Q: The target is a universal stress protein from Chlorobiaceae: MFKITTILCPVDFSDASLMAIKYAREFAAATGASIFLLHIVEPVPMPPVDTSLNYVEIEEVLEKAAEKDLNALKNSLLSEGVKVDGTMETGKAADIILEKASKLNANFIIMGSHGRKGLNRLIMGSVADAVIRRSDCPVLIVKSGEKEFIDGK

The starting minibinder is: MKKKKERIAKFLEELLELHEEFKKIKKEIEEAEKEGDEEAAEKLREEMRKLWKELIKFEFPGAPVKFEFDGNRFIIEISKEFFELLEE

Backbone model:
Amino acid sequence: MFKITTILCPVDFSDASLMAIKYAREFAAATGASIFLLHIVEPVPMPPVDTSLNYVEIEEVLEKAAEKDLNALKNSLLSEGVKVDGTMETGKAADIILEKASKLNANFIIMGSHGRKGLNRLIMGSVADAVIRRSDCPVLIVKSGEKEFIDGK
Amino acid sequence: MKKKKERIAKFLEELLELHEEFKKIKKEIEEAEKEGDEEAAEKLREEMRKLWKELIKFEFPGAPVKFEFDGNRFIIEISKEFFELLEE
């Protein structure tokens, strides 16, 4: 009755989000579910004044870096036999996550408890909190942990 | 390895079933409250508490999976130690 087909993983390449993807990998391997990676770019309200650089060039560099990181993550999961897809979207992170979860009929959202600049690992990040409050599917929260007993290889 | 995958799949299936049950009961509570039937709402809240107790009776201090009930939603926290336990 409850067929597990899709796991949505928001990723900002923080330690917490990358750990969440490690969980999603194991869950996908156990169930045959596909993973959908979602990287959200928040709009920059006003770029710094720069007389030597072009905003288009700066945005292209940042976009290519994020796309490269996302593709590397997708390829890593594919090499392990996991069905994976992913996209980058611009907007308010919680809204985009919830909209995507609905469109995909995701069985789970697996995400980190705080973002890339996690200033206080003891406090739930605003995006995670908003997703938890509003999600119609289970949200599994992964913390980067206070103790690390397993080194990555 | 097949033991680990089976335990993970079972865990996730049970989690989805439980989540759906919480959603169903929560909706029924909201309907009872909307109709002003506080006796029915409290009976449903007791059923929700019983369901929660069935889930957590196998938890132990320091468990790699924590289940939290905050009155309105089912919160699941998983530590990295979860996978260490499964690999045994």

Where does it sit?

A: Its first and third helices cover a largely hydrophobic patch that includes target F2, Y23, F27, F108 and L140, while its second strand pairs with the target strand at I141. All structures and binding effects here are model predictions, and experiments might show otherwise.

Q: What do the binder mutations E13Q and I78L do?

A: They are predicted to strengthen binding, and this design becomes the parent. In the first helix, E13 only grazes the target, whereas Q13 lies against target M1 and F2 and hydrogen-bonds to the F2 backbone, something its amide can do as a donor. On the second strand, L78 keeps isoleucine's contacts, so Q13 is the likelier contributor.

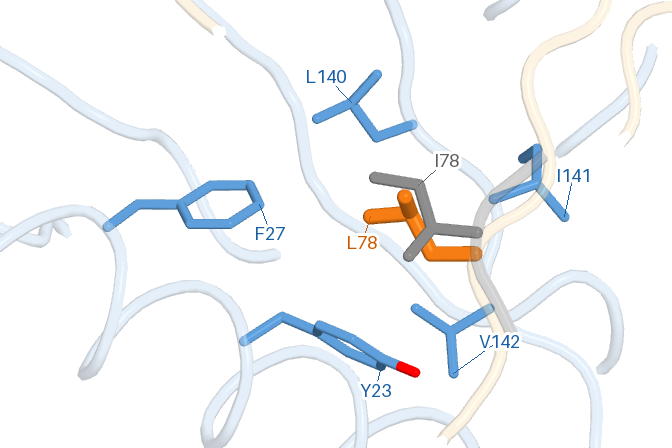
I78L beside target Y23, F27 and L140, with the old side chain gray, the new one orange and target residues blue. Throughout, dashed lines are the polar contacts of just the one model drawn; the discussion ignores those that don't recur across predictions.

Q: What about L16F with K80R?

A: This design is predicted to bind more weakly, so the parent stays. In the first helix, F16 loses leucine's contact with target I4, perhaps because a flat ring fits less well. In the third, R80 loses lysine's backbone hydrogen bond to target Y23.

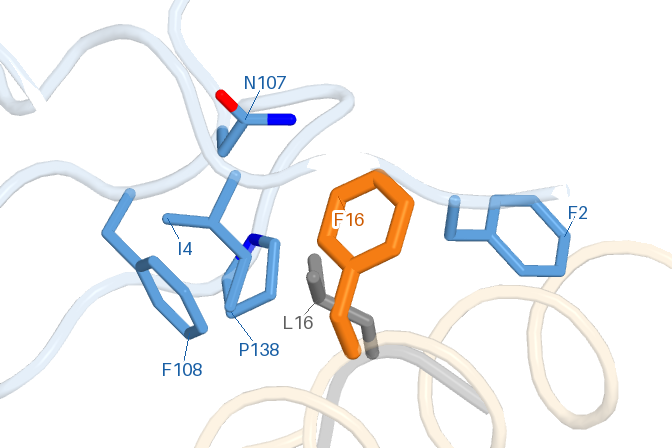
L16F with target F2, I4, F108 and P138.

Q: And R73W with F83L?

A: The pair is predicted to be neutral and is not kept. On the second strand, W73 removes a positive charge near target R133 but gives up target I132. In the third helix, L83 trades target E26 and F27 for M19 and K22, still touching Y23. Gains and losses may cancel.

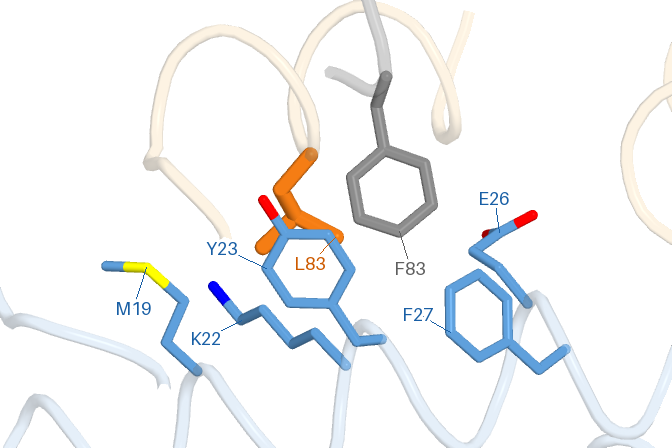
F83L with target M19, K22, Y23, E26 and F27.

Q: What happens with I75V and I76V in the second strand?

A: They are predicted to be beneficial, and both carry forward. V75 rests on target I132 and I141, where isoleucine makes little contact. V76 keeps its hold on target L140 and I141 and adds backbone pairing with V139. Shorter side chains may let the strands settle together.

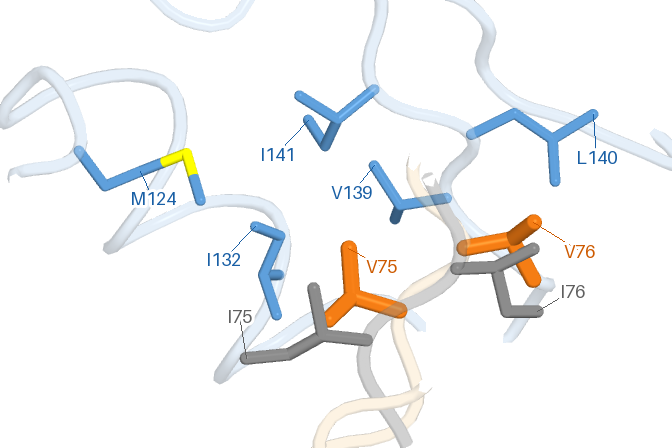
I75V and I76V with target I132, V139, L140 and I141.

Q: How about L12M and K26R in the first helix?

A: Predicted binding is about the same, so neither is kept. Flexible M12 retains target F27 and F108 and also reaches I4 and T31, without evident benefit. Binder position 26 only brushes target R133 either way.

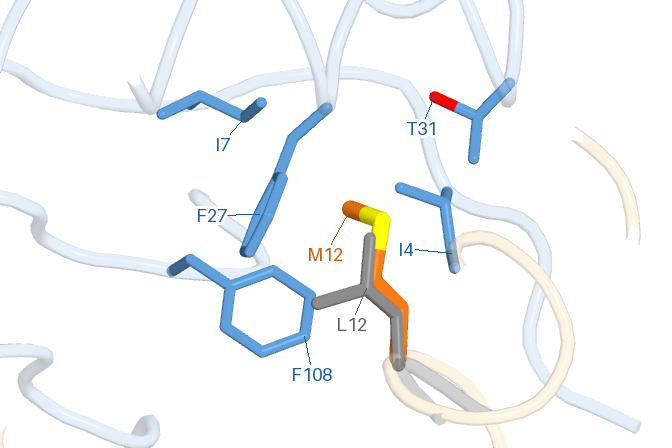
L12M with target I4, F27, T31 and F108.

Q: And A9L with F83N?

A: These are predicted to be neutral, leaving the parent in place. L9, in the first helix, makes firmer contact with target T31 than alanine does. N83 loses target E26 but stays on Y23, suggesting that an aromatic ring is dispensable there.

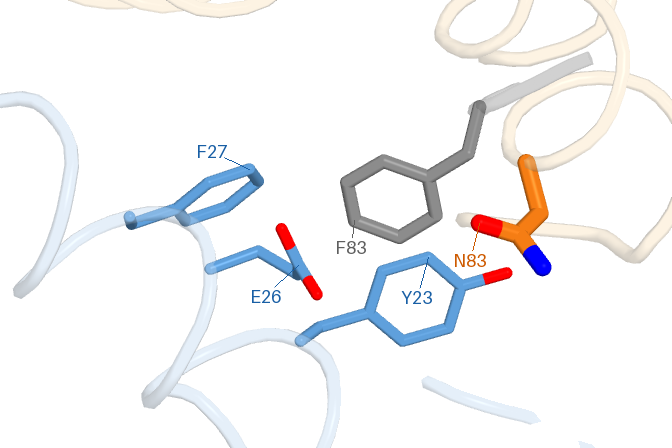
F83N with target Y23, E26 and F27.

Q: What do Q13N and S79D do?

A: They are predicted to leave binding much as it is and are set aside. The shorter N13 loses packing against target M1 and F2 but preserves the hydrogen bond to F2. In the loop after the second strand, D79 keeps serine's bond to target Y23, which uses the binder's backbone.

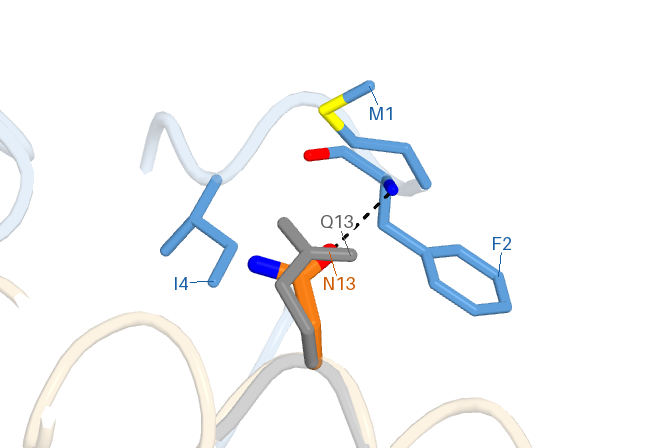
Q13N with target M1, F2 and I4.

Q: What about L12D with E77N?

A: The pair is predicted to be strongly deleterious and is dropped. The model cannot place this binder reliably, so its contacts are unknown. Aspartate would put a charge where L12 meets target F27 and F108, and asparagine would remove the second strand's salt bridge to target K143. Either could be costly.

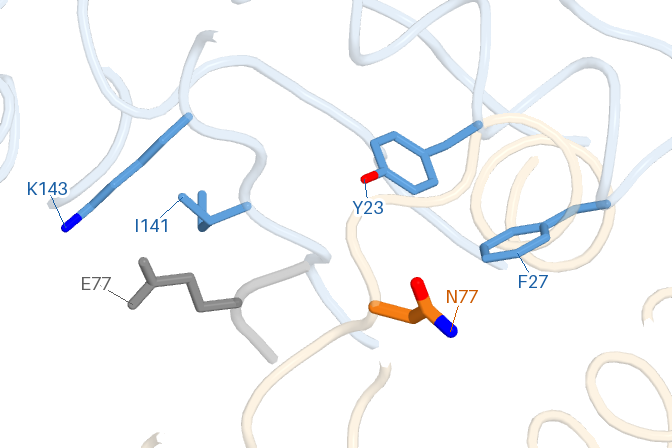
E77N laid onto the parent's pose, with target I141 and K143.

Q: And L12F with K80R?

A: This design is predicted to bind far more weakly, so the parent stands. F12 keeps target F27 and F108 and adds L140, while R80 exchanges the bond to target Y23 for contact with F149. The contacts don't explain so large a drop, though the ring may crowd the patch.

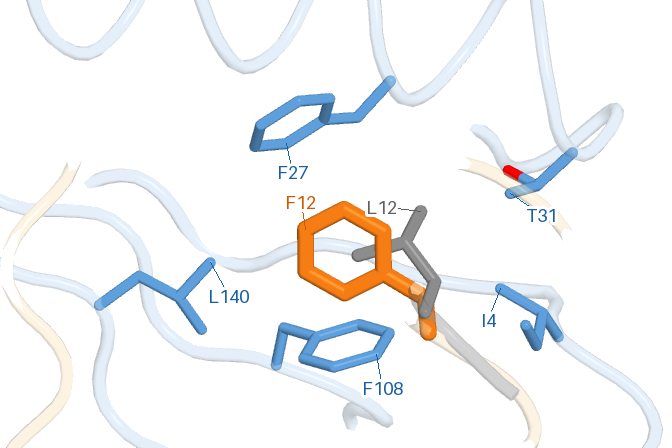
L12F with target F27, F108 and L140.

Q: How do K5W and H19M fare?

A: They are predicted to weaken binding greatly and are discarded. In the parent's first helix, K5 lies on target A29 and A30, and H19 on target C137 and P138. The variant has no dependable docked structure, so tryptophan's bulk and the loss of histidine's polar ring are only possible causes.

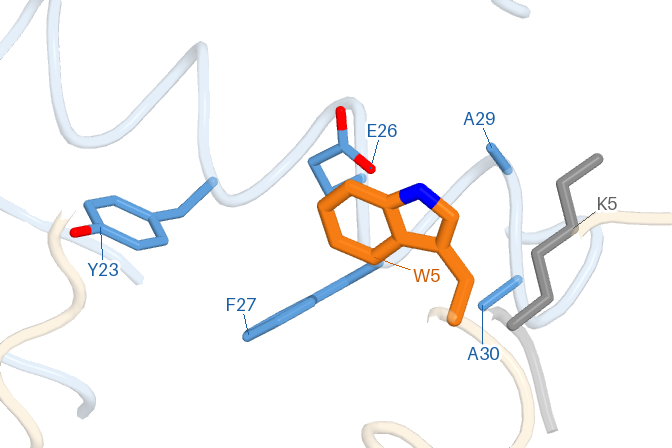
K5W laid onto the parent's pose, with target E26, A29 and A30.

Q: What about L16P with L78F?

A: Much weaker binding is predicted, and the parent remains. The binder's placement is uncertain here too. Proline probably disrupts the first helix where L16 meets target F2, I4, F108 and P138, and F78 may be too large for leucine's place against target Y23, F27 and L140.

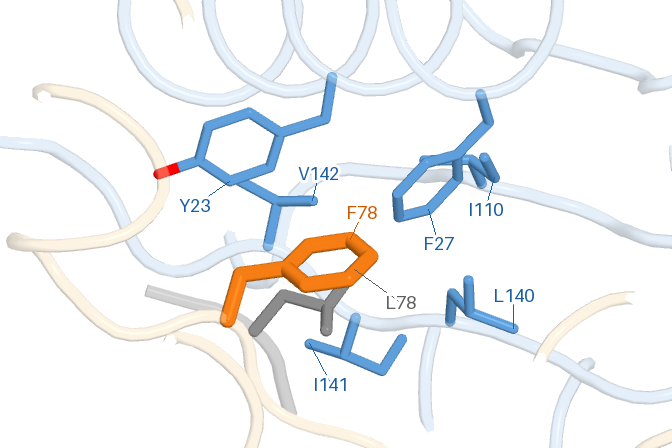
L78F with target Y23, F27, I110 and L140.

Q: And I8L with F83L?

A: This design is predicted to bind more tightly and becomes the parent. In the first helix, L8 keeps target F27 and A30 and adds E26, though binder K4 loses its salt bridge to that glutamate. L83 leaves target E26 for M19 and K22, and its backbone hydrogen-bonds to target Y23. F83L is neutral alongside R73W, so the gain may depend on L8, or W73 may mask it.

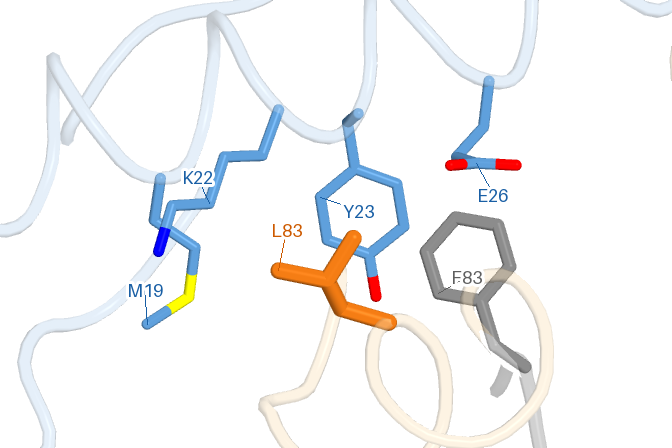
F83L with target M19, K22, Y23 and E26, the old binder laid onto the new pose.

Q: What do A63L and K80E do?

A: They are predicted to be deleterious and are not kept. Binder loop position 63 has no lasting target contact with either residue. K80 now lies against target M19, whereas E80 merely skims Y23, so lysine's longer hydrocarbon stem may be missed.

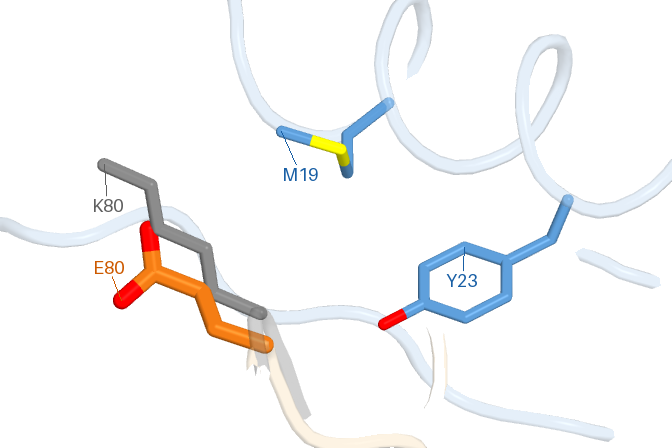
K80E with target M19 and Y23.

Q: And A63L with E68D?

A: The combination is predicted to be neutral, and the parent is unchanged. L63 again stays clear of the target, and shortening E68 in the first strand removes only a glancing contact with target M124. This points to K80E as the cause of the previous loss.

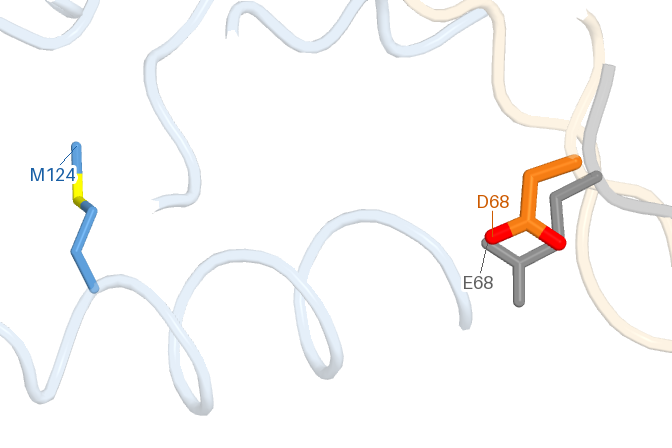
E68D with target M124.

Q: What about V76Y and E77Y?

A: The tyrosines are predicted to weaken binding and are dropped. Y76 gains target P138 but loses backbone pairing with V139. Y77 spreads over target M124, I141, K143 and F149 but forfeits the salt bridge to K143. Extra packing apparently fails to replace those polar interactions.

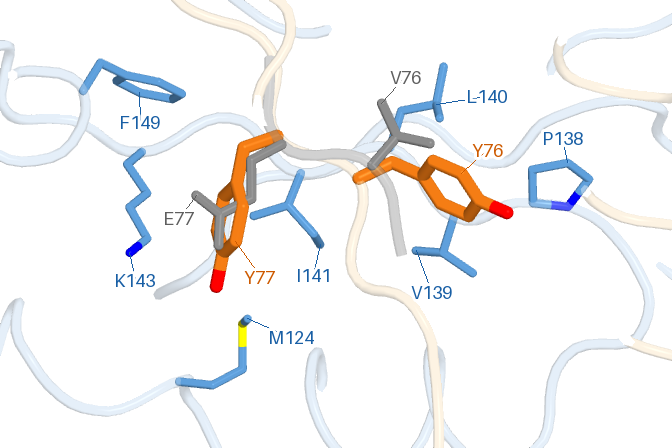
V76Y and E77Y with target M124, P138, V139, I141, K143 and F149.

Q: How about G71E with V75A?

A: This design is predicted to bind more tightly, making it the parent. Binder loop position 71 makes no consistent contact before or after. A75 keeps target I132 and releases I141, while binder E68 gains a salt bridge to target K143. The smaller side chain may let the sheet sit more comfortably.

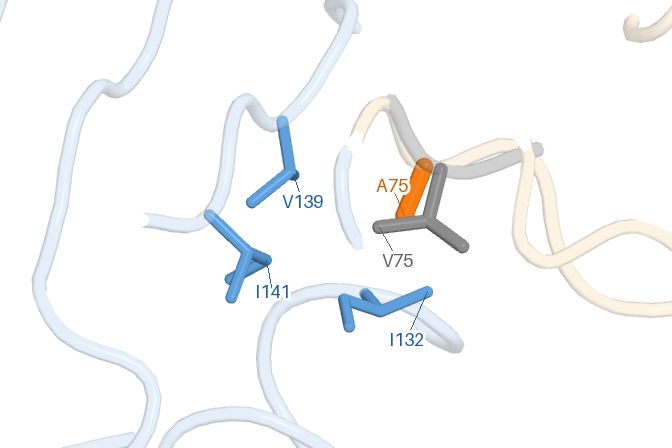
V75A with target I132, V139 and I141.

Q: And V65I with A75V?

A: Binding is predicted to weaken, so A75 stays. Binder loop position 65 remains off the interface, and V75 regains target I141. This supports a preference for alanine despite its reduced packing, although neither design changes position 75 alone.

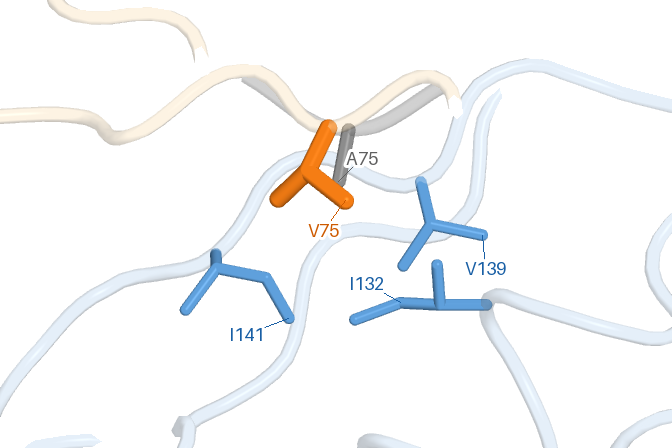
A75V with target I132, V139 and I141.

Q: Which design is best overall?

A: The one carrying I8L, E13Q, G71E, I75A, I76V, I78L and F83L. It is predicted to bind far more tightly than the start, with a confidently modelled interface.

Its sequence is: MKKKKERLAKFLQELLELHEEFKKIKKEIEEAEKEGDEEAAEKLREEMRKLWKELIKFEFPGAPVKFEFDENRFAVELSKEFLELLEE

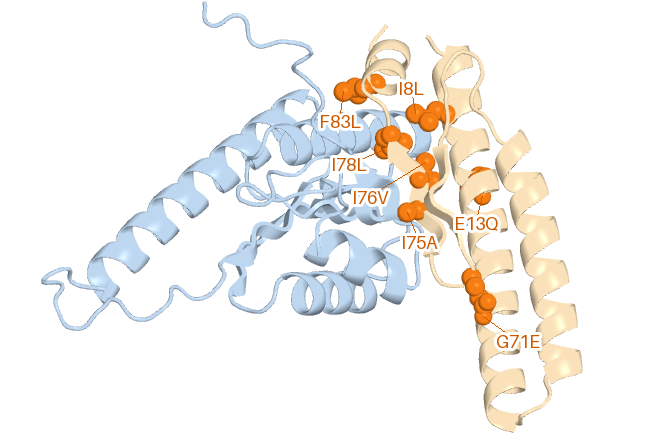
The final complex, with the target pale blue, the binder pale orange and side chains that differ from the start as orange spheres.

Q: What does this target want from a binder?

A: The predictions favor medium aliphatic side chains at binder positions 8, 12 and 16, covering target F27, F108 and F2, with an amide at 13 to bond to the target F2 backbone. The second strand does best with compact A75, V76 and L78, pairing with target V139 and I141, and with glutamates at 68 and 77 near target K143. Binder L83 suits target M19, K22 and Y23, and binder K5, H19 and K80 appear worth keeping.

Since the mutations come in pairs, individual blame is uncertain. Still, the predictions argue against charge at binder position 12, proline at 16, arginine or glutamate at 80, and large rings at 5, 12, 16 and 76 to 78, even where a ring touches more of the target.